The target was an aldehyde-activating protein from Bacteroidota, possibly a single domain of it. The site was a face of beta strands bordered by loops and short helices, where acidic and basic side chains lay among aromatic ones. The binder was a nanobody (VHH), numbered here sequentially along its chain rather than by an antibody scheme. All structures were computed, not measured, so every effect on binding is a prediction.

Target sequence: MNLEKCKCQNLPIDYSNFDSENFVGIDKTNGRFGEVTIRHCKNCNSFWIRYFVEYESFSESGRWFTGIIKENDIKEITPENSVEYIRSLDWYFYGGSYFRTTGKKGHGRVRVDL

Starting nanobody: QVQLVESGGGSAQPGGSLRLSCAVSGSTSGIRRMGWFRQAPGKQRELVARIFTAGDIENYADSVKGRFTISRDNGWNTVYLQSNSLKPEDSAVYYCNVLSQDRPLSEEYLYWGQGTQVTVSS

In the starting model, the binder's CDR1 arginines and CDR2 Arg50 met a group of target glutamates: Glu21, Glu35 and Glu56. CDR2 also lay against the target's Phe23, Ile26 and Phe33, while CDR3 reached across to Tyr15, Arg39, Arg50 and Trp64. Each round mutated the best binder so far, called the current lead.

## Round 1: L105K and E107K

Two CDR3 mutations, L105K and E107K, were made together, and the predicted outcome was a steep decline in binding. Leu105 had rested against the target's Phe18, Asp19, Glu21 and Arg39, and Glu107 had hydrogen bonded to target Trp64. The variant could not be placed reliably, so its new contacts were unknown. Adding positive charge near the target's arginines may have been unfavorable, but neither lysine could be blamed separately.

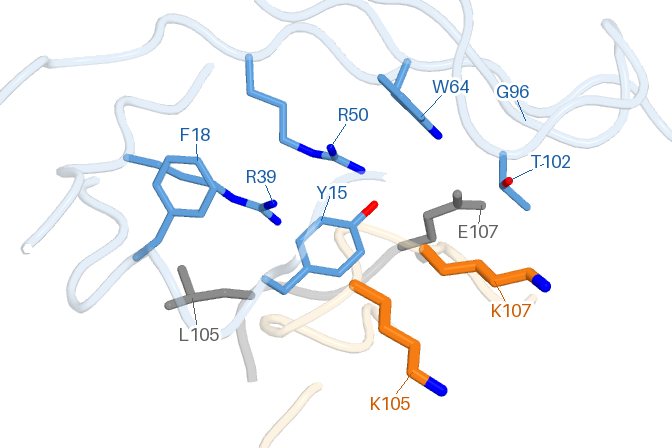
L105K and E107K are laid onto the earlier pose near target Phe18, Arg39 and Trp64, with old side chains gray, new ones orange and target residues blue. The close-ups each come from a single predicted structure, whose polar contacts are dashed; the description keeps to bonds found in a majority of the models.

## Round 2: I57L, L105E and S106G

With I57L in CDR2 and L105E and S106G in CDR3, binding was expected to be much poorer. Ile57 had touched target Ile26, and Ser106 had lain against target Tyr15 while its backbone bonded to Arg39. Again no dependable pose emerged. A glutamate at 105 might have been repelled by the target's Asp19 and Glu21, although the combination left the cause open. The starting design remained the current lead.

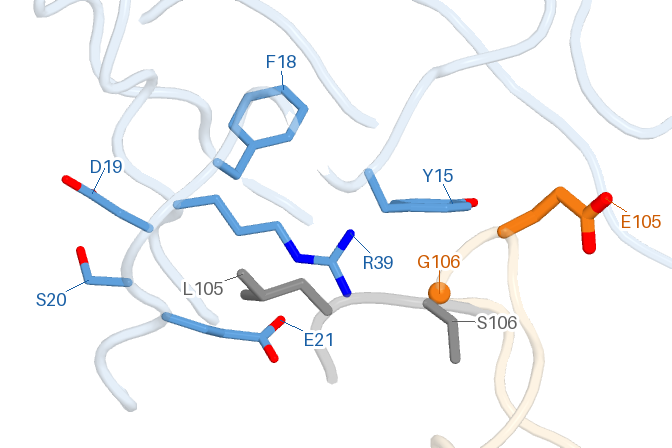
L105E and S106G are laid onto the earlier pose beside target Tyr15, Asp19, Glu21 and Arg39.

## Round 3: N97M

N97M, at the base of CDR3, was predicted to outperform the current lead by a wide margin. Asparagine had only grazed target Glu56, whereas methionine packed against it. A glutamate has a short hydrocarbon stretch beneath its charged tip, which a long, flexible, nonpolar side chain could plausibly cover.

Elsewhere, the binder's Leu99 gained contact with target Glu54 and Gln101 hydrogen bonded to target Arg39, though binder Arg32 also drew close to that like-charged arginine. The benefit may thus have included a resettling of the interface. This variant became the current lead.

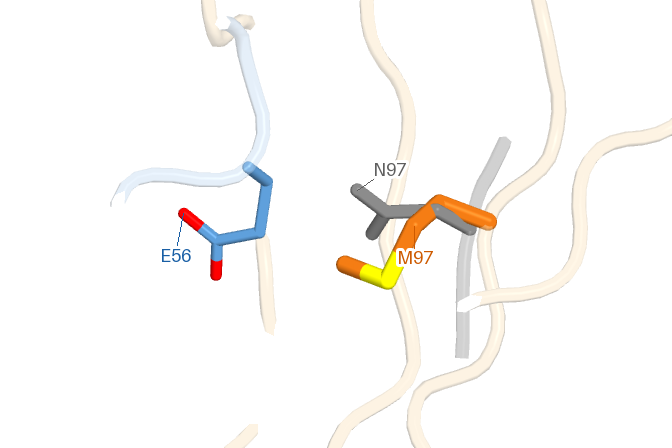
N97M is shown beside target Glu56.

## Round 4: R50E, S106Y and E108Q

Combining R50E in CDR2 with S106Y and E108Q in CDR3 gave a binder likely to be far looser than the current lead. The binder's Arg50 had formed a salt bridge with target Glu56, and its Glu108 with the target's own Arg50. Ser106 had hydrogen bonded to target Arg39 and, through its backbone, to target Arg50.

No trustworthy pose was found. The mutations reversed one paired charge, neutralized another and put a bulky ring in place of a small side chain, and any of these could have contributed.

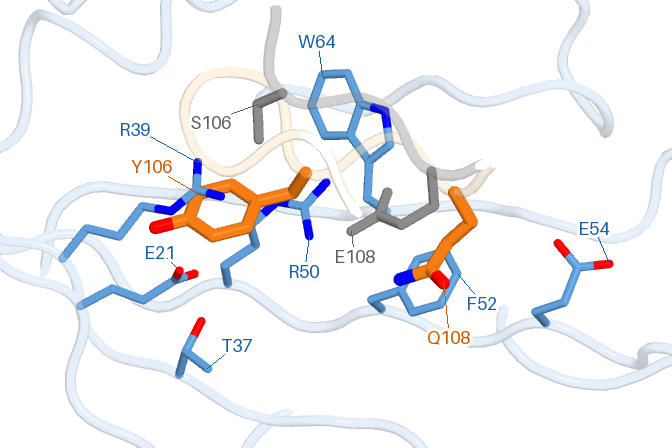
S106Y and E108Q are laid onto the earlier pose near target Arg39, Arg50 and Phe52.

## Round 5: R32L, P104V and S106D

R32L in CDR1, with P104V and S106D in CDR3, left the modelled hold on the target much weaker. Leu32 packed on target Phe52 but gave up the arginine's salt bridge to Glu21. Val104 lost the backbone hydrogen bond that proline had made with target Tyr15, and Asp106 traded the serine's contacts for a salt bridge with target Arg50.

Binder Arg103 took over the pairing with Glu21, but hydrogen bonds from the binder's Arg33, Gln101 and Glu107 disappeared. The new salt bridges apparently did not repay these scattered losses, and the variant was set aside.

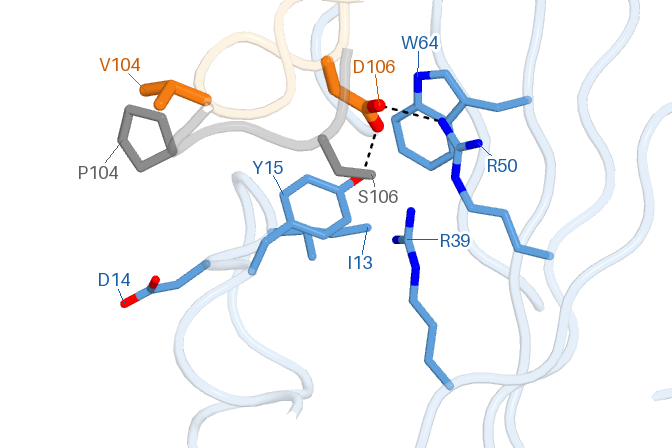
S106D and P104V are shown with target Tyr15, Arg39 and Arg50.

## Round 6: R103V

The CDR3 mutation R103V produced essentially no change in predicted binding. Arginine had packed on target Tyr15 and hydrogen bonded to it, while valine made no lasting contact. That interaction seemed to add little overall, perhaps because pinning down a flexible arginine has its own cost. The current lead kept Arg103.

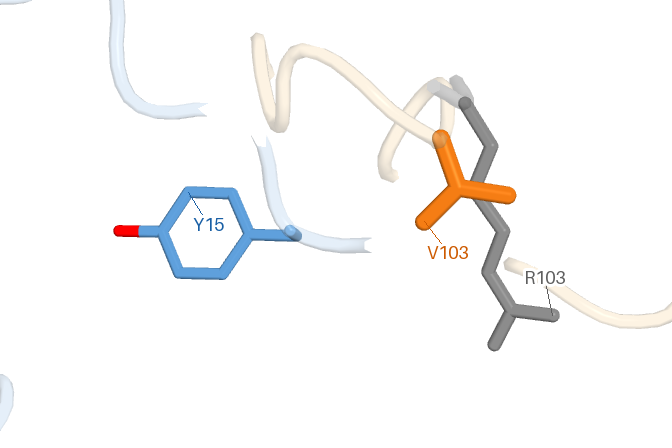
R103V is shown near target Tyr15.

## Round 7: F52Y

With F52Y in CDR2, binding was likely to be poorer. Both rings packed on the target's Ile26, Phe33 and Glu35. However, binder Arg33 lost its hydrogen bond to the backbone of target Glu54, and binder Arg103 left Tyr15. The added hydroxyl may have fitted badly in this partly nonpolar patch and shifted the binder, though the local contacts did not show how. Phenylalanine stayed.

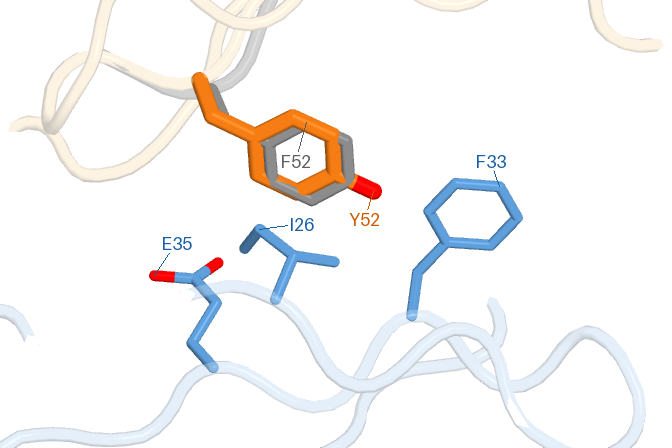
F52Y is shown against target Ile26, Phe33 and Glu35.

## Round 8: S100A and E107Q

The CDR3 pair S100A and E107Q outperformed the current lead in predicted binding. Neither serine nor alanine at 100 engaged the target consistently. Gln107 preserved the glutamate's hydrogen bond to target Trp64 and its contact with Thr102, although it no longer packed on the tryptophan.

A neutral amide is cheaper to bury than a carboxylate, and alanine might have influenced the loop's shape. The contacts did not settle which mattered, and both mutations were carried forward.

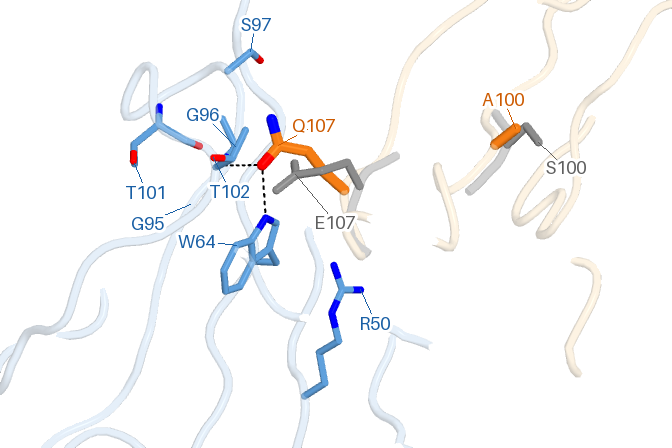
E107Q and S100A are shown near target Trp64, Gly96 and Thr102.

## Round 9: R33E, R50G and F52Y

R33E in CDR1, with R50G and F52Y in CDR2, yielded a binder predicted to be far looser, with no credible pose. Arg33 had bridged to target Glu35 and Glu56 and hydrogen bonded to the backbone of Phe33 and Glu54. Binder Arg50 had also paired with Glu56.

Placing an acid among these glutamates while removing both positive charges probably turned attraction into repulsion. F52Y had already been unfavorable alone, so the loss could not be assigned to one mutation.

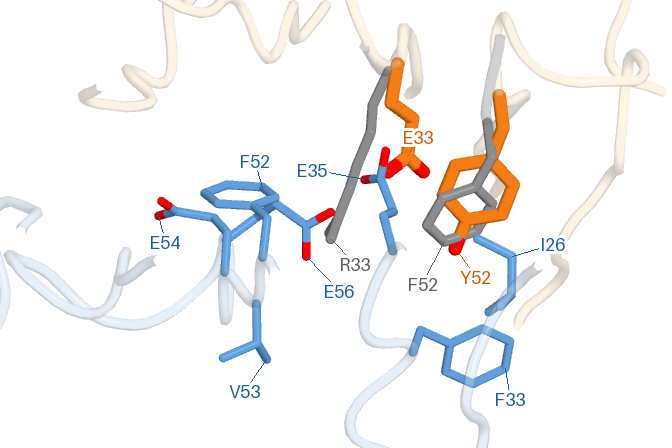
R33E and F52Y are laid onto the earlier pose near target Phe33, Glu35, Glu54 and Glu56.

## Round 10: P104D

P104D in CDR3 loosened the predicted hold on the target. Proline had only brushed the target's Ile13, Asp14 and Tyr15, and aspartate made similarly faint contact with Ile13 and Tyr15.

The larger changes lay elsewhere. The binder's Leu105 moved from target Pro12 to Arg39, Gln101 lost its bond to Arg39, framework Arg45 lost its bond to target Ser57, and Glu108 approached the like charge of target Glu54. Proline restricts the backbone, so its role was probably to shape the loop, which would also fit round 5. It was retained.

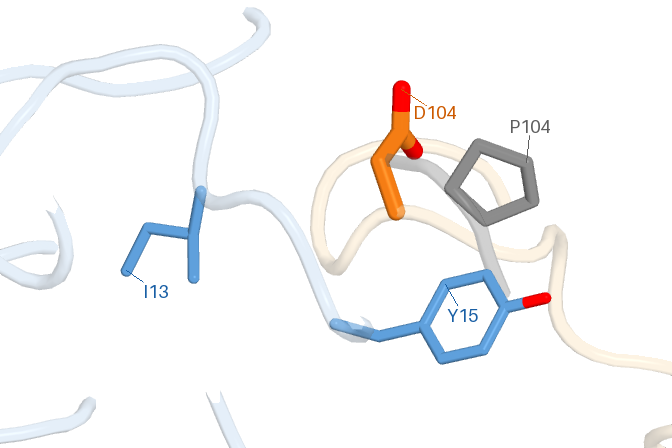
P104D is shown beside target Ile13 and Tyr15.

## Round 11: D56N

The binder received D56N in CDR2, and its computed binding was about unchanged. Neither residue held a steady contact with the target, so the charge here appeared to matter little. The current lead kept its aspartate.

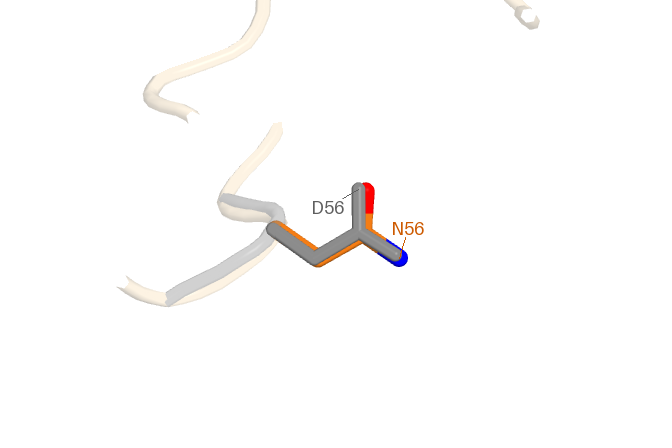
D56N is shown with no target residue close enough to be drawn.

## Round 12: T53V, L99I and L105H

With T53V in CDR2 and L99I and L105H in CDR3, binding was expected to be better. Position 53 stayed clear of the target. Ile99 packed on the target's Phe52 and Glu54, and His105 on its Pro12, just as the leucines had. Binder Arg33 lost its hydrogen bond to the backbone of target Phe33.

These contacts did not explain the gain. Beta-branched isoleucine might have stiffened the loop, or histidine might have suited a partly exposed position, but none of the mutations was tested alone. All three entered the current lead.

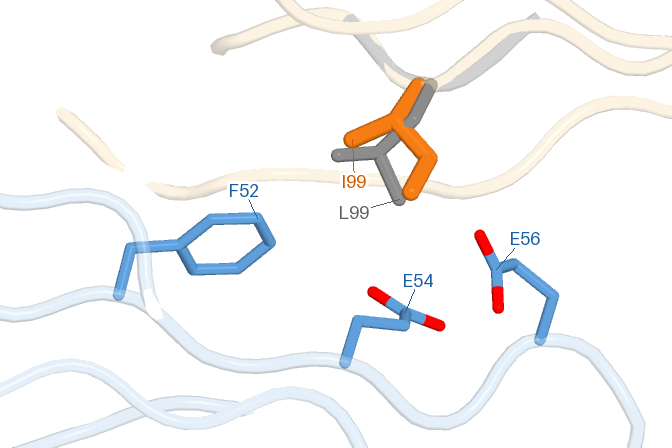
L99I is shown with target Phe52, Glu54 and Glu56.

## Round 13: R32N and M97N

R32N in CDR1 together with M97N in CDR3 was predicted to underperform the current lead badly, and the complex could not be modelled with confidence. Arg32 had paired with target Glu21, despite lying near the target's Arg39 and Arg50, and Met97 had packed on Glu56. Undoing the gain of round 3 probably contributed. The starting design had held a pose with Asn97, however, which suggested that losing Arg32 also mattered.

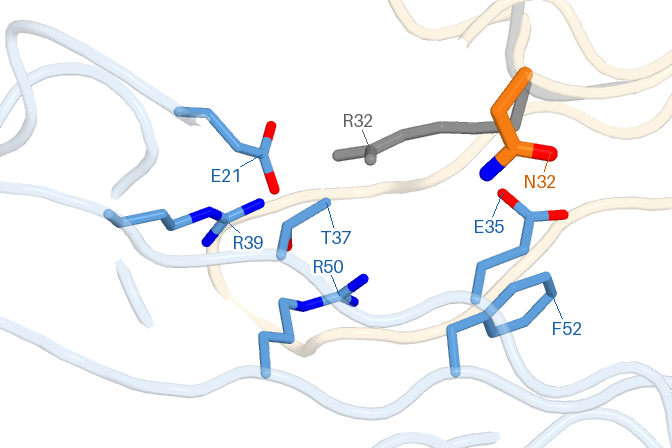
R32N is laid onto the earlier pose near target Glu21, Arg39 and Arg50.

## Round 14: R103D

R103D in CDR3 gave a binder likely to be looser than the current lead. Aspartate still packed on target Tyr15 but lacked the arginine's hydrogen bond. Since valine had lost that bond without penalty in an earlier lead, the negative charge was the more plausible cause, perhaps because the target's Asp14 and Glu21 were in the vicinity. Arg103 stayed.

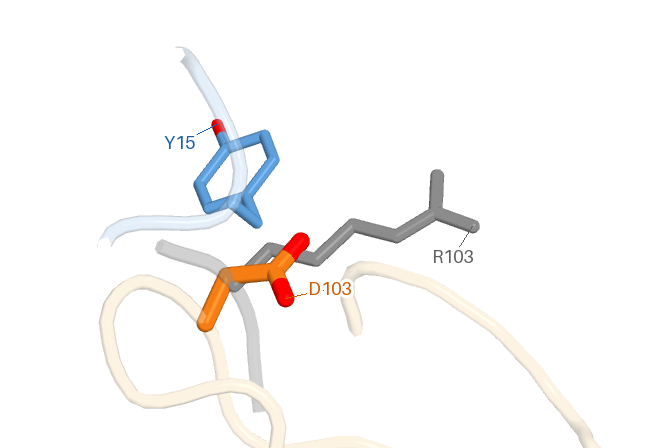
R103D is shown beside target Tyr15.

## Round 15: S106T

S106T in CDR3 left the predicted hold much as it was. Threonine kept the serine's hydrogen bonds to target Arg39 and Arg50. It also packed on Tyr15 and Arg39, and met target Ile13 through a backbone hydrogen bond instead of packing. There was evidently room for a methyl group, but the added contacts brought no clear benefit, and serine was kept.

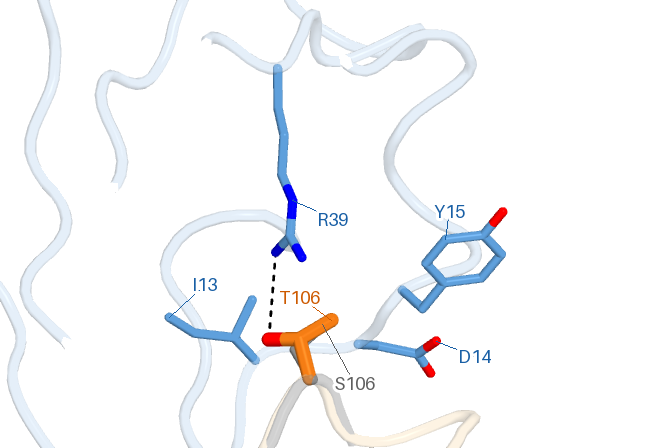
S106T is shown among target Ile13, Tyr15 and Arg39.

## Round 16: S106G

S106G was made on its own, and the predicted outcome was again little change. Glycine gave up the side-chain contacts but hydrogen bonded through its backbone to target Arg39 and Arg50. The binder's His105 gained a bond to the backbone of target Ile13 and Gln107 packed on Trp64, while Gln101, Arg103 and Gln107 lost hydrogen bonds.

Position 106 therefore seemed to work mainly through its backbone, and the failure in round 2 more likely involved the accompanying mutations. The current lead was unchanged.

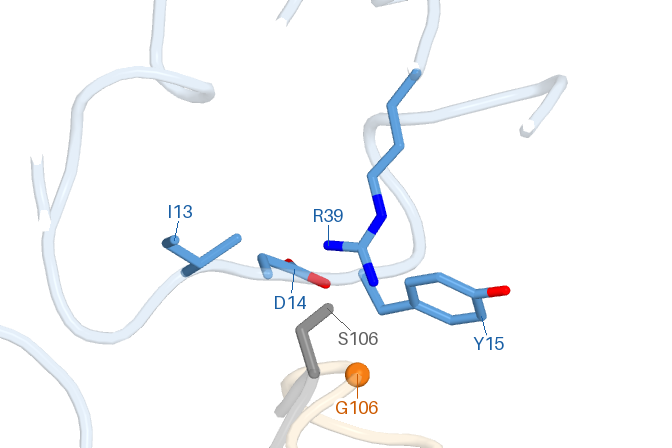
S106G is shown among target Ile13, Tyr15 and Arg39.

## What the target wants from a binder

The best design overall came from round 12 and carried T53V, N97M, L99I, S100A, L105H and E107Q. Its interface was modelled with confidence, and it was predicted to bind far better than the starting nanobody.

Final nanobody: QVQLVESGGGSAQPGGSLRLSCAVSGSTSGIRRMGWFRQAPGKQRELVARIFVAGDIENYADSVKGRFTISRDNGWNTVYLQSNSLKPEDSAVYYCMVIAQDRPHSQEYLYWGQGTQVTVSS

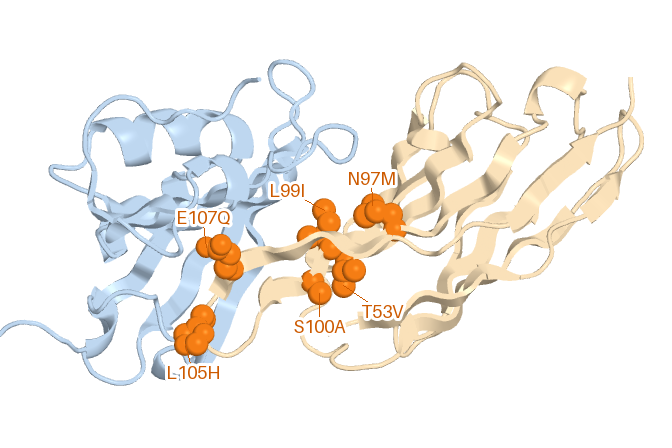
The whole final complex is shown with the target pale blue, the binder pale orange and the side chains that differ from the start as orange spheres.

The predictions favored charges that complemented the site: binder Arg32, Arg33 and Arg50 facing target Glu21, Glu35 and Glu56, and binder Glu108 facing target Arg50. Every variant that removed one of these fared far worse, although each also carried other mutations.

They also favored nonpolar packing. Methionine at binder position 97, against target Glu56, gave the clearest single gain. Position 52 preferred phenylalanine to tyrosine against target Ile26 and Phe33, and position 99 accepted leucine or isoleucine against target Phe52.

Further along the binder's CDR3, the models favored proline at 104 and a small, uncharged residue at 106 whose backbone could reach the target's arginines. His105 against target Pro12 and Gln107 against Trp64 belonged to improved combinations. The predictions argued against aspartate at 103 or 104 and, less conclusively, against lysine or glutamate at 105, lysine at 107, and tyrosine or aspartate at 106.